The binder covers a mostly helical surface of a rubrerythrin diiron-binding domain-containing protein from Saganbacteria. The patch takes in the start of the target's chain, a loop with several small side chains, and a long helical stretch where charged residues mingle with hydrophobic ones. The binder is an 84-residue minibinder that meets this surface with two helices.

Target sequence: METKLKPLLIAIKAEKKAIEYYSRAAKRVTNQQGKDALNKIKSQEERHCRELIKKFKKLAGHEPTAVEIDSVGTAISALTEEHIPDREASDLEVCQVALKDENEAQAFYSHSAEKETDEETKKIFFELAGEERQHAETIGHICRILSKS

Starting binder sequence: GEEERREAHERADEILQNMQRQLADLALSERVSEEAEEAPESTYRRARRFSYRLLRAEGEERRRLLRRIEEAYERFERQMARAR

This is the structural model for those sequences.
Amino acid sequence: METKLKPLLIAIKAEKKAIEYYSRAAKRVTNQQGKDALNKIKSQEERHCRELIKKFKKLAGHEPTAVEIDSVGTAISALTEEHIPDREASDLEVCQVALKDENEAQAFYSHSAEKETDEETKKIFFELAGEERQHAETIGHICRILSKS
Amino acid sequence: GEEERREAHERADEILQNMQRQLADLALSERVSEEAEEAPESTYRRARRFSYRLLRAEGEERRRLLRRIEEAYERFERQMARAR
């Protein structure tokens, strides 16, 4: 049971960090089209986090604690403060960092879905992988727009 | 030039994607403790920091950063071998 909770804890940790990054990125980026896209993605990540917590509660019988979330590795966490570009970074650099981390998230969810034995959790991870792929496409488009500036 | 810059970014991205896939596999394995994940995770995070710096790097600095990423990959592979 506890080992089956680890993928959910890793995902919850990653989603919480993504929400933090997208909130900061949306405030930082000056291009309005980019800002709107980042805020929309942030809202989707908030929904992901709620869905993962709901599933964790169903399996564990309690909400994930800060200690539990801190107990898992961050290698798959998409976005941490370390990855936020410095003050001199352009809107393009902010989006390029986000793109790298979306590709990591997509890979993690896809891989987790393949390994998962609980069918409900497997379906959740497949759906998240598809949404993260769509995020990467959206951010990639924004990167191309910004590279022309 | 521009082609050399593009090739460096492509190589760095390839390395990081490979490292990330292996870390995900390790993290999901029932055979491995959390302590065993710490060293390769730390090496991966350092390589990622170098790759973000690569976005602005030119000339000698670009070559140096790519070399550091490659060295991190070699260290990562040894750490993964011990963890498995």
């Amino acid at each position: 049971m506890e080992t089956k909770l680890k993928p959910l804890l890793i995902a919850i940790k990653a989603e919480k960090k993504a929400i933090e990054y997208y909130s900061r990125a949306a405030k930082r980026v000056t291009n309005q089209q980019g800002k709107d896209a980042l805020n929309k993605i942030k809202s989707q990540e908030e929904r992901h986090c709620r869905e993962l917590i709901k599933k964790f509660k169903k399996l564990a019988g309690h909400e994930p604690t800060a200690v539990e979330i801190d107990s898992v590795g961050t290698a798959i966490s998409a976005l941490t403060e370390e990855h936020i570009p410095d003050r001199e970074a352009s809107d393009l650099e902010v989006c390029q960092v986000a793109l790298k981390d979306e590709n990591e998230a997509q890979a993690f969810y896809s891989h987790s879905a393949e390994k998962e034995t609980d069918e409900e959790t497997k379906k959740i991870f497949f759906e998240l992988a598809g949404e993260e792929r769509q995020h990467a496409e959206t951010i990639g488009h924004i990167c191309r727009i910004l590279s022309k500036s | 030039g521009e082609e050399e810059r593009r090739e460096a970014h492509e190589r760095a991205d390839e390395i990081l994607q490979n490292m990330q896939r292996q870390l995900a596999d390790l993290a999901l394995s029932e055979r491995v403790s959390e302590e065993a994940e710490e060293a390769p995770e730390s090496t991966y995070r350092r390589a990622r920091r170098f790759s973000y710096r690569l976005l602005r790097a030119e000339g000698e600095e670009r070559r140096r950063l790519l070399r550091r990423i490659e060295e991190a990959y070699e260290r990562f592979e040894r750490q993964m071998a011990r963890a498995r």

All structures and binding effects here are computed estimates, and none has been checked by experiment.

At the start, the binder's first helix runs along the target from K100 to K115 and reaches K6 and P7. Its second helix stretches from the target's G73–A75 loop, past D101 and E104, to D86 and E93. Each mutant is compared with the parent sequence, meaning the best design so far.

## Mutant 1: E41->D

Shortening E41 in the binder's second helix to aspartate leaves predicted binding essentially unchanged. The glutamate lies against the target's G73, T74 and A75, with hydrogen bonds to T74 and to the loop backbone. Aspartate keeps the charge but only grazes the loop, while binder L55 picks up contact with target E93. Those hydrogen bonds appear dispensable in this setting, and the parent sequence stays.

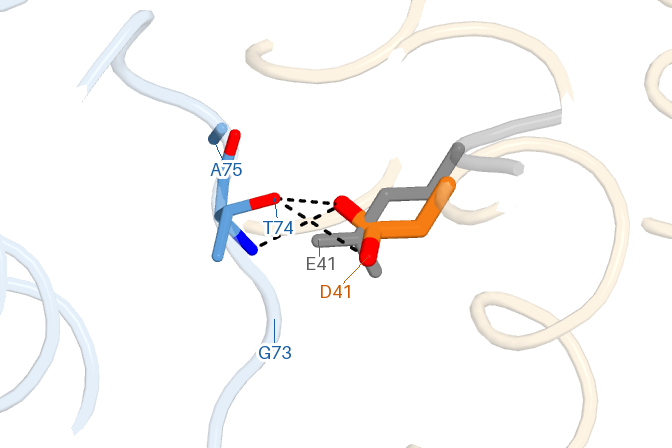
E41->D beside target G73, T74 and A75, with the old side chain in gray, the new one in orange and target residues in blue. The close-ups each come from a single predicted structure, whose polar contacts are dashed; the text follows the consensus of the predictions, so the two can differ.

## Mutant 2: D13->E

With D13->E in the first helix, the modelled interface is about as good as before. Both acids form a salt bridge with target K100, and the longer glutamate also rests against the lysine. Elsewhere, binder R49 loses its salt bridge to target E82. Either side chain seems able to supply the negative charge, and D13 is kept.

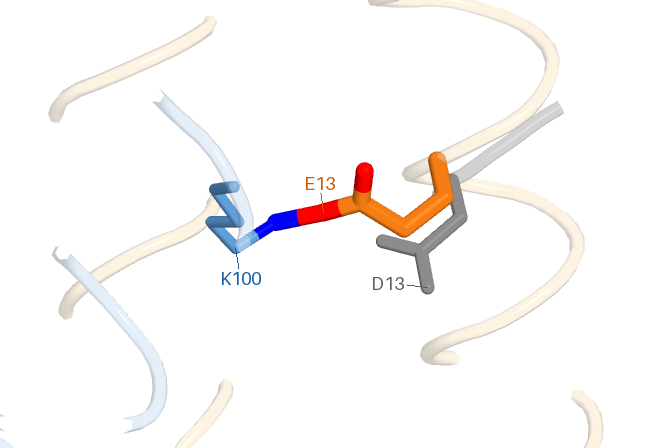
D13->E next to target K100.

## Mutant 3: Y44->F

Y44->F, in the second helix, makes no appreciable difference to predicted binding. The tyrosine sits against target A75 and hydrogen-bonds to E104. Without the hydroxyl, the ring merely brushes E104, and binder R48 also loses its salt bridge to target D101. The contacts do not explain why these losses are tolerated here. The substitution is not adopted.

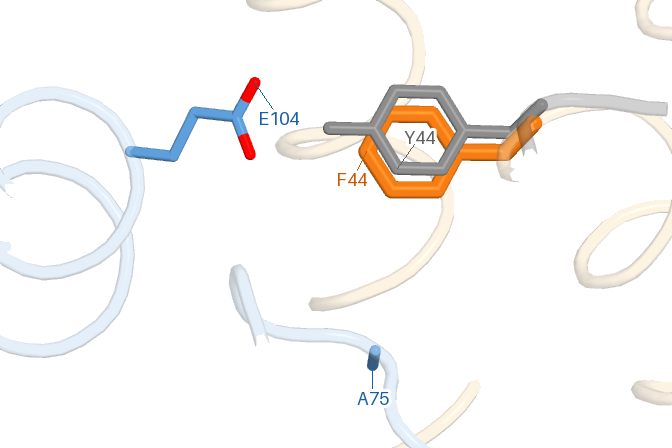
Y44->F with target A75 and E104.

## Mutant 4: A24->N

The A24->N mutant is predicted to bind about as tightly as the parent sequence. This first-helix alanine touches target F108. Asparagine keeps that contact, extends to H111 and hydrogen-bonds to S112. However, binder D25 and L28 stop packing against H111 and S112, respectively, and the R49 salt bridge to target E82 disappears. The gains and losses may simply cancel, and A24 remains.

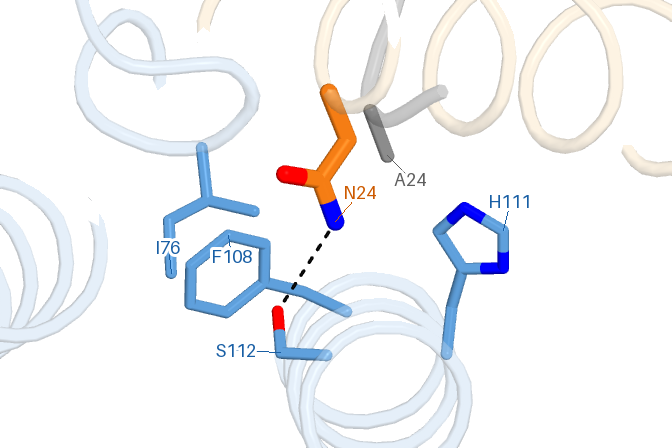
A24->N among target I76, F108, H111 and S112.

## Mutant 5: E30->I

The modelled interface deteriorates with E30->I. The glutamate lies in the loop joining the two binder helices and has only a glancing contact with target T3. The mutant cannot be placed on the target with confidence, so there are no reliable new contacts to interpret. The parent sequence keeps E30.

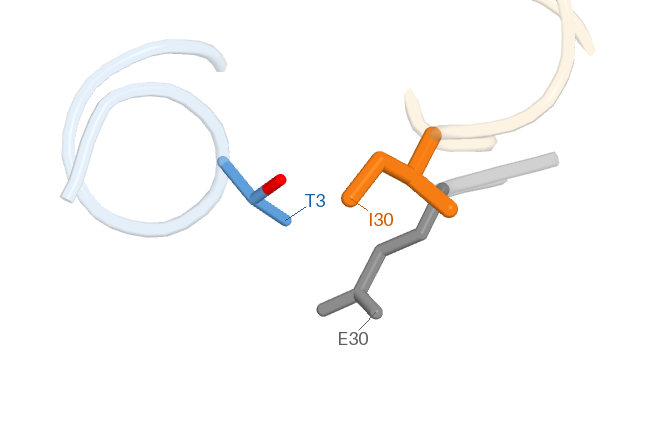
E30->I near target T3.

## Mutant 6: E30->Y

E30->Y reduces predicted binding. Again the binding arrangement is uncertain, and the glutamate's faint contact with target T3 does not account for the loss. Since both a branched and an aromatic replacement fare poorly, the loop may prefer a flexible, charged residue, though that is only an inference. E30 stays.

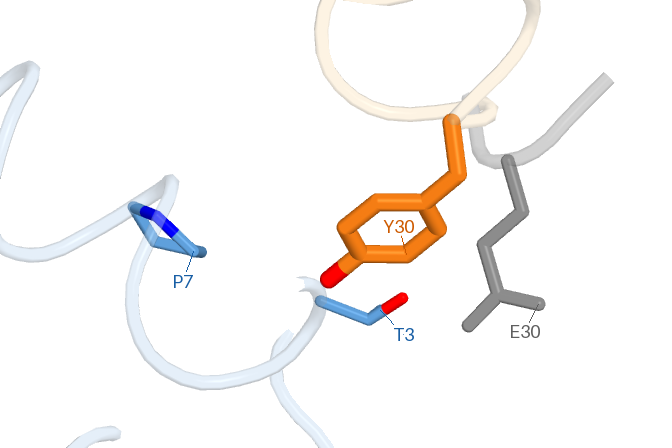
E30->Y near target T3 and P7.

## Mutant 7: Q20->M

With Q20->M in the first helix, the binder is predicted to bind more tightly. Glutamine lies against target E104, whereas methionine packs against F108. A flexible nonpolar side chain suits an aromatic neighbour, which plausibly explains the gain. Other contacts shift too: binder Q17 meets target A107, binder S51 hydrogen-bonds to K100, and binder E41 loses its bond to the T74 backbone. This mutant becomes the parent sequence.

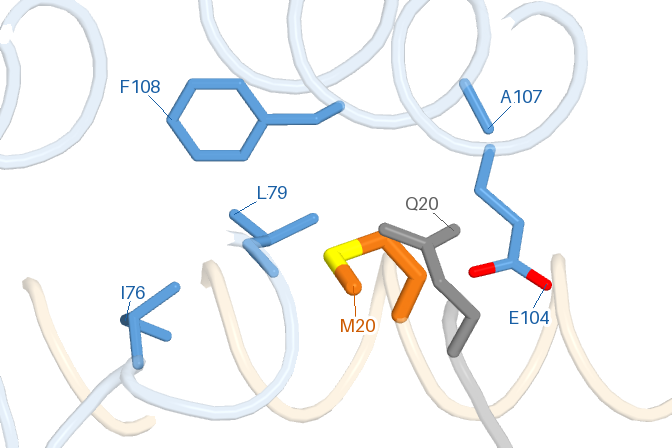
Q20->M among target I76, L79, E104, A107 and F108.

## Mutant 8: E41->M

Predicted binding holds steady when E41->M is added to the new parent sequence. In this background, the glutamate touches target T74 and S77 and hydrogen-bonds to both the side chain and backbone of S77. Methionine gives up those bonds and lies against T74 and A75. Nonpolar contact apparently compensates for the polar contact without surpassing it, so the substitution is dropped.

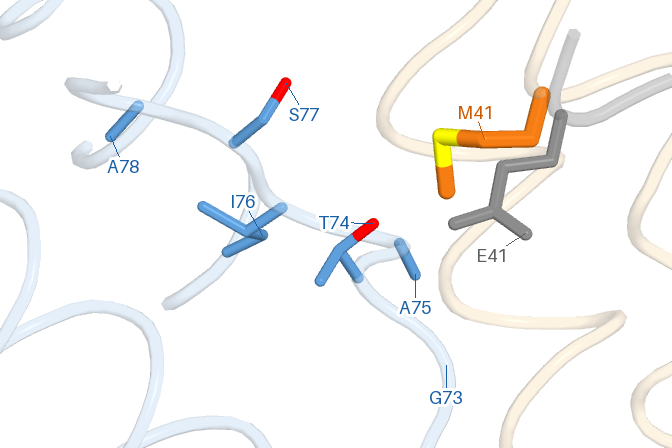
E41->M along target residues G73 to A78.

## Mutant 9: Q17->M

Q17->M neither improves nor weakens the modelled interface. Both side chains reach from the binder's first helix to target A107, and no other contact changes. A more hydrophobic residue seems to gain little from touching this small alanine. Q17 is retained.

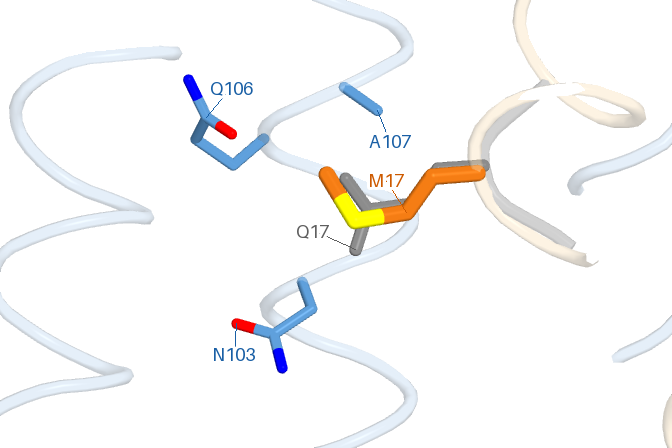
Q17->M with target N103, Q106 and A107.

## Mutant 10: S51->A

After S51->A in the second helix, predicted binding is much the same. The serine hydroxyl hydrogen-bonds to target K100, while alanine hardly reaches the lysine. Binder L16 gains contact with target E104. The serine's bond appears to be optional, but removing it offers no advantage, and the parent sequence is unchanged.

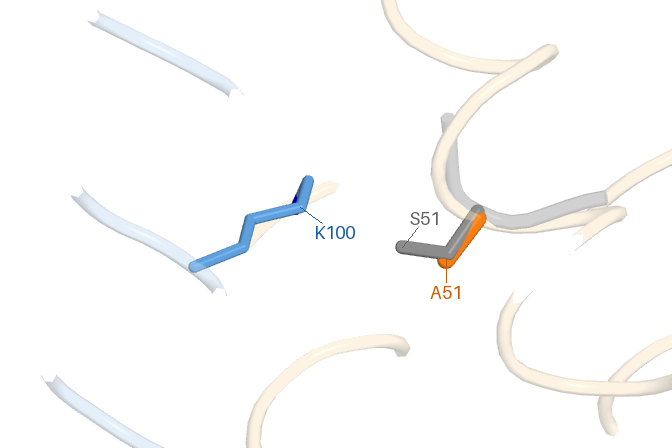
S51->A facing target K100.

## Mutant 11: S51->E

The S51->E mutant is predicted to bind more weakly. Glutamate replaces the hydrogen bond to target K100 with packing and a salt bridge, but it also brings negative charge close to target E104. Binder Q17, R21 and Y52 lose their packing against A107, H111 and K100, respectively. Given that alanine is tolerated, the likely problem is added bulk or repulsion. A new salt bridge has to be judged with its neighbours, and S51 stays.

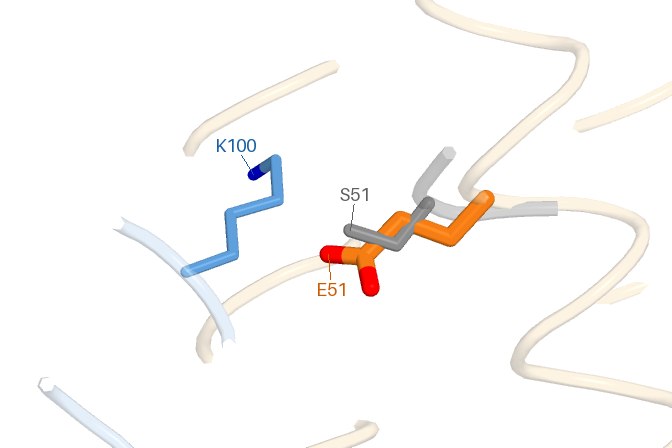
S51->E facing target K100.

## Mutant 12: E41->D

E41->D, now in the presence of M20, improves predicted binding. Like the glutamate, aspartate touches target T74 and hydrogen-bonds to the side chain and backbone of S77. It also contacts A75 and bonds to the backbone of I76, while binder R21 gains a backbone hydrogen bond with target H111.

The same substitution was neutral in the starting design. M20 may shift how the binder sits against the loop, allowing the shorter acid to fit. D41 joins M20 in the parent sequence.

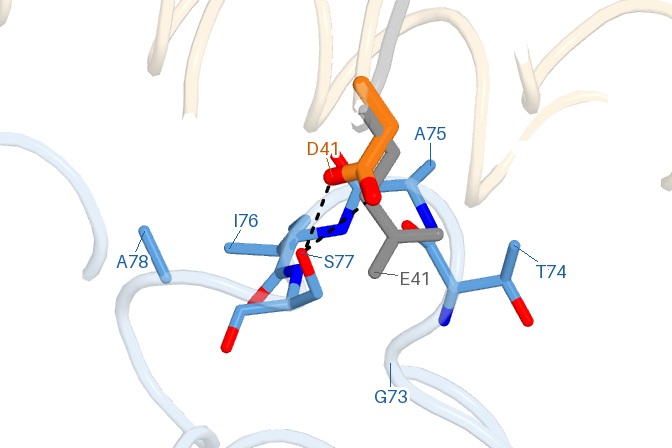
E41->D along target residues G73 to A78.

## Mutant 13: L16->A and E37->K

Together, L16->A and E37->K greatly improve the modelled interface. In the first helix, leucine and alanine alike only skim target E104. In the second, E37 has a salt bridge with target K6 and touches A75, whereas K37 places a positive charge near K6. Binder E34 now takes over the salt bridge to that lysine. Meanwhile, binder M20 and D25 lose packing against target L79 and H111, respectively.

The handover to E34 may offset the unfavorable charge pairing, but the contacts do not readily explain so large a gain. Neither substitution is tested alone, so the credit cannot be divided. Both enter the parent sequence.

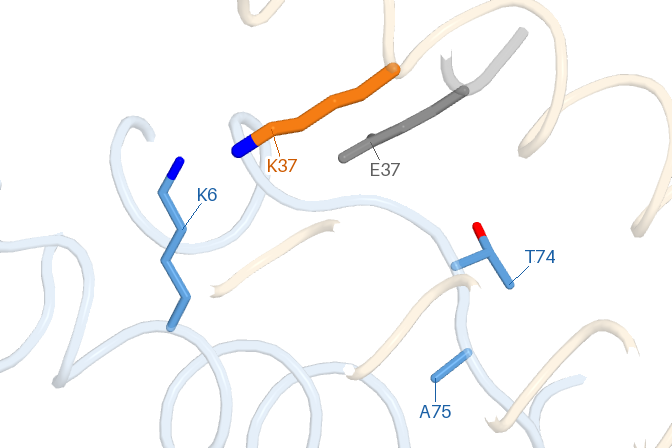
E37->K with target K6, T74 and A75.

## Mutant 14: R48->M and L55->Y

Predicted binding is reduced by the second-helix pair R48->M and L55->Y. Methionine still touches target E104 but cannot make the arginine's salt bridges to D101 and E104. Tyrosine keeps the leucine's contacts with target Q96 and K100 and adds a hydrogen bond to the Q96 backbone, but loses V97.

Binder Q17, M20 and D25 gain contacts with target E104, L79 and H111, respectively, without making up the difference. Losing the positive charge is a plausible cause, although the tyrosine could also contribute. Neither substitution is kept.

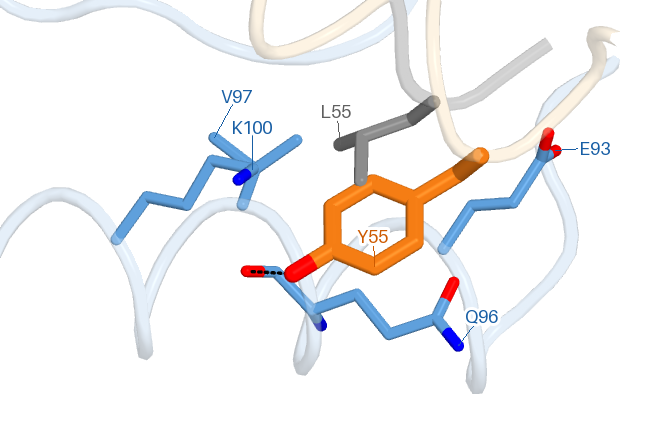
L55->Y among target E93, Q96, V97 and K100.

## Mutant 15: Y44->F

In the current parent sequence, Y44->F makes the modelled interface deteriorate sharply. The hydrogen bond to target E104 is lost, and the ring trades A75 for A78. Binder R48 stops packing against E104, and L55 against V97. New contacts from binder A16, Q17 and M20 to target E104, N103 and L79 do not compensate.

Because this substitution was harmless at the start, the hydroxyl's value seems to depend on its surroundings. It may help hold the arrangement that the intervening substitutions have produced. Y44 is retained.

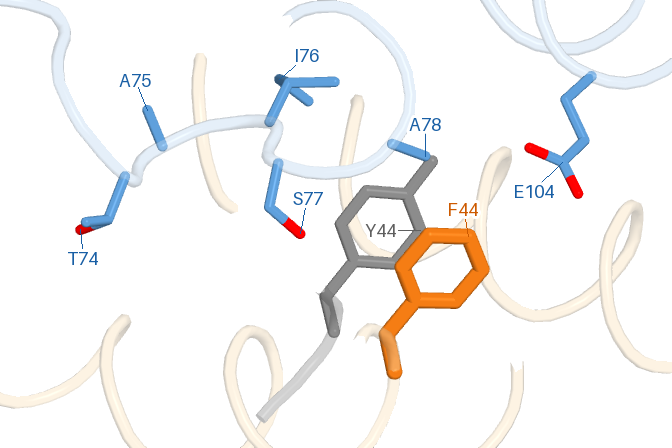
Y44->F with target residues T74 to A78 and E104.

## Mutant 16: E34->Y

E34->Y weakens predicted binding. The glutamate, early in the second helix, forms the salt bridge to target K6, while tyrosine finds no consistent contact with the target. With binder K37 also near K6, the acid probably helps balance the local positive charge, which a neutral ring cannot do. The parent sequence keeps E34.

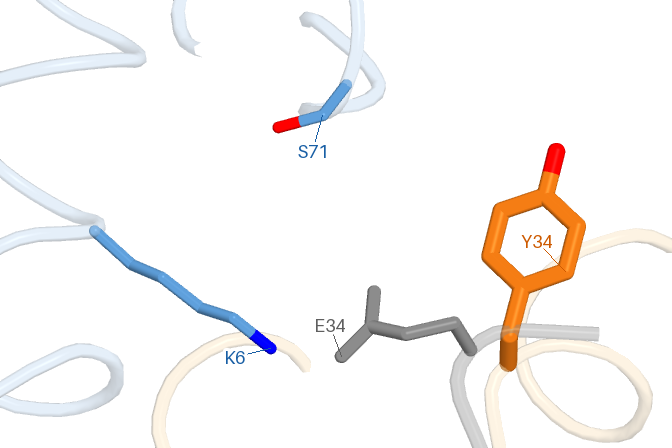
E34->Y with target K6 and S71.

## Mutant 17: R48->F

The R48->F mutant is predicted to bind much more weakly. Phenylalanine contacts target H83 and K100 but forfeits the salt bridges to D101 and E104. Binder Y52 loses its hydrogen bond to D101 and its packing on K100, and M20 loses target A107. A restored salt bridge from binder R49 to E82 and packing from D25 to H111 do not offset this.

Both mutants that make position 48 nonpolar fare worse, suggesting that this acidic patch wants a positive partner. R48 stays.

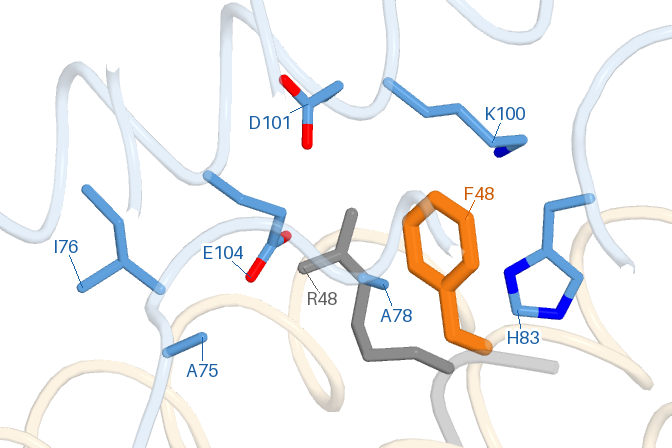
R48->F among target A75, I76, A78, H83, K100, D101 and E104.

## Mutant 18: E34->R

Reversing the charge with E34->R reduces predicted binding substantially. The salt bridge to target K6 disappears, and the arginine makes only fleeting contact with S71. Binder E30 and L55 lose contact with target T3 and V97, while D25 and L28 gain H111 and K6. The penalty exceeds that for tyrosine, as might be expected from adding positive charge near target K6 and binder K37. The substitution is discarded.

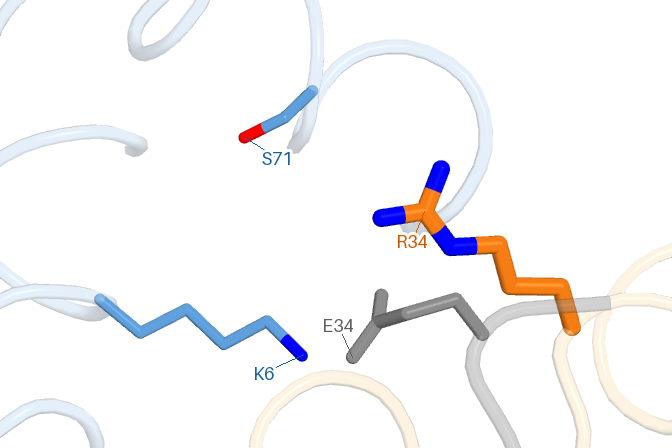
E34->R with target K6 and S71.

## The resulting design

The best design overall is mutant 13, carrying L16->A, Q20->M, E37->K and E41->D. Its interface is modelled with confidence, and its predicted binding is greatly improved over the start.

Final binder sequence: GEEERREAHERADEIAQNMMRQLADLALSERVSEEAKEAPDSTYRRARRFSYRLLRAEGEERRRLLRRIEEAYERFERQMARAR

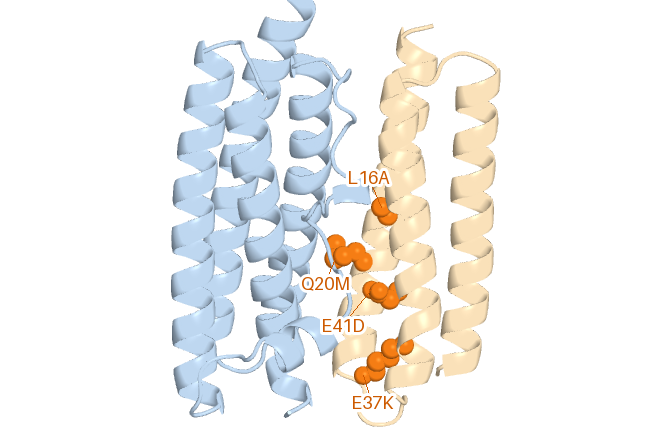
The final complex, with the target in pale blue, the binder in pale orange and the side chains that differ from the start as orange spheres.

## What this target wants

The predictions favor a binder that combines a nonpolar contact with well-placed charges. Methionine at binder position 20 suits target I76, A107 and F108. Arginine at 48 answers the acidic D101 and E104, and tyrosine at 44 adds a hydroxyl for E104. With M20 present, aspartate at 41 is preferred against the target loop, where it ends up hydrogen-bonded to the T74 backbone. Glutamate at 34 pairs with target K6, and A16 and K37 are supported only as a pair.

Either acid at binder position 13 can meet target K100. Binder Y52, L55 and R56 cover target H83, V97, D86 and E93, though none is tested on its own.

The models disfavor nonpolar residues at 48, tyrosine or arginine at 34, and isoleucine or tyrosine at 30. They prefer position 51 small and uncharged, and disfavor removing the Y44 hydroxyl from the final design. As positions 41 and 44 show, a substitution's predicted effect can change once the rest of the binder has changed.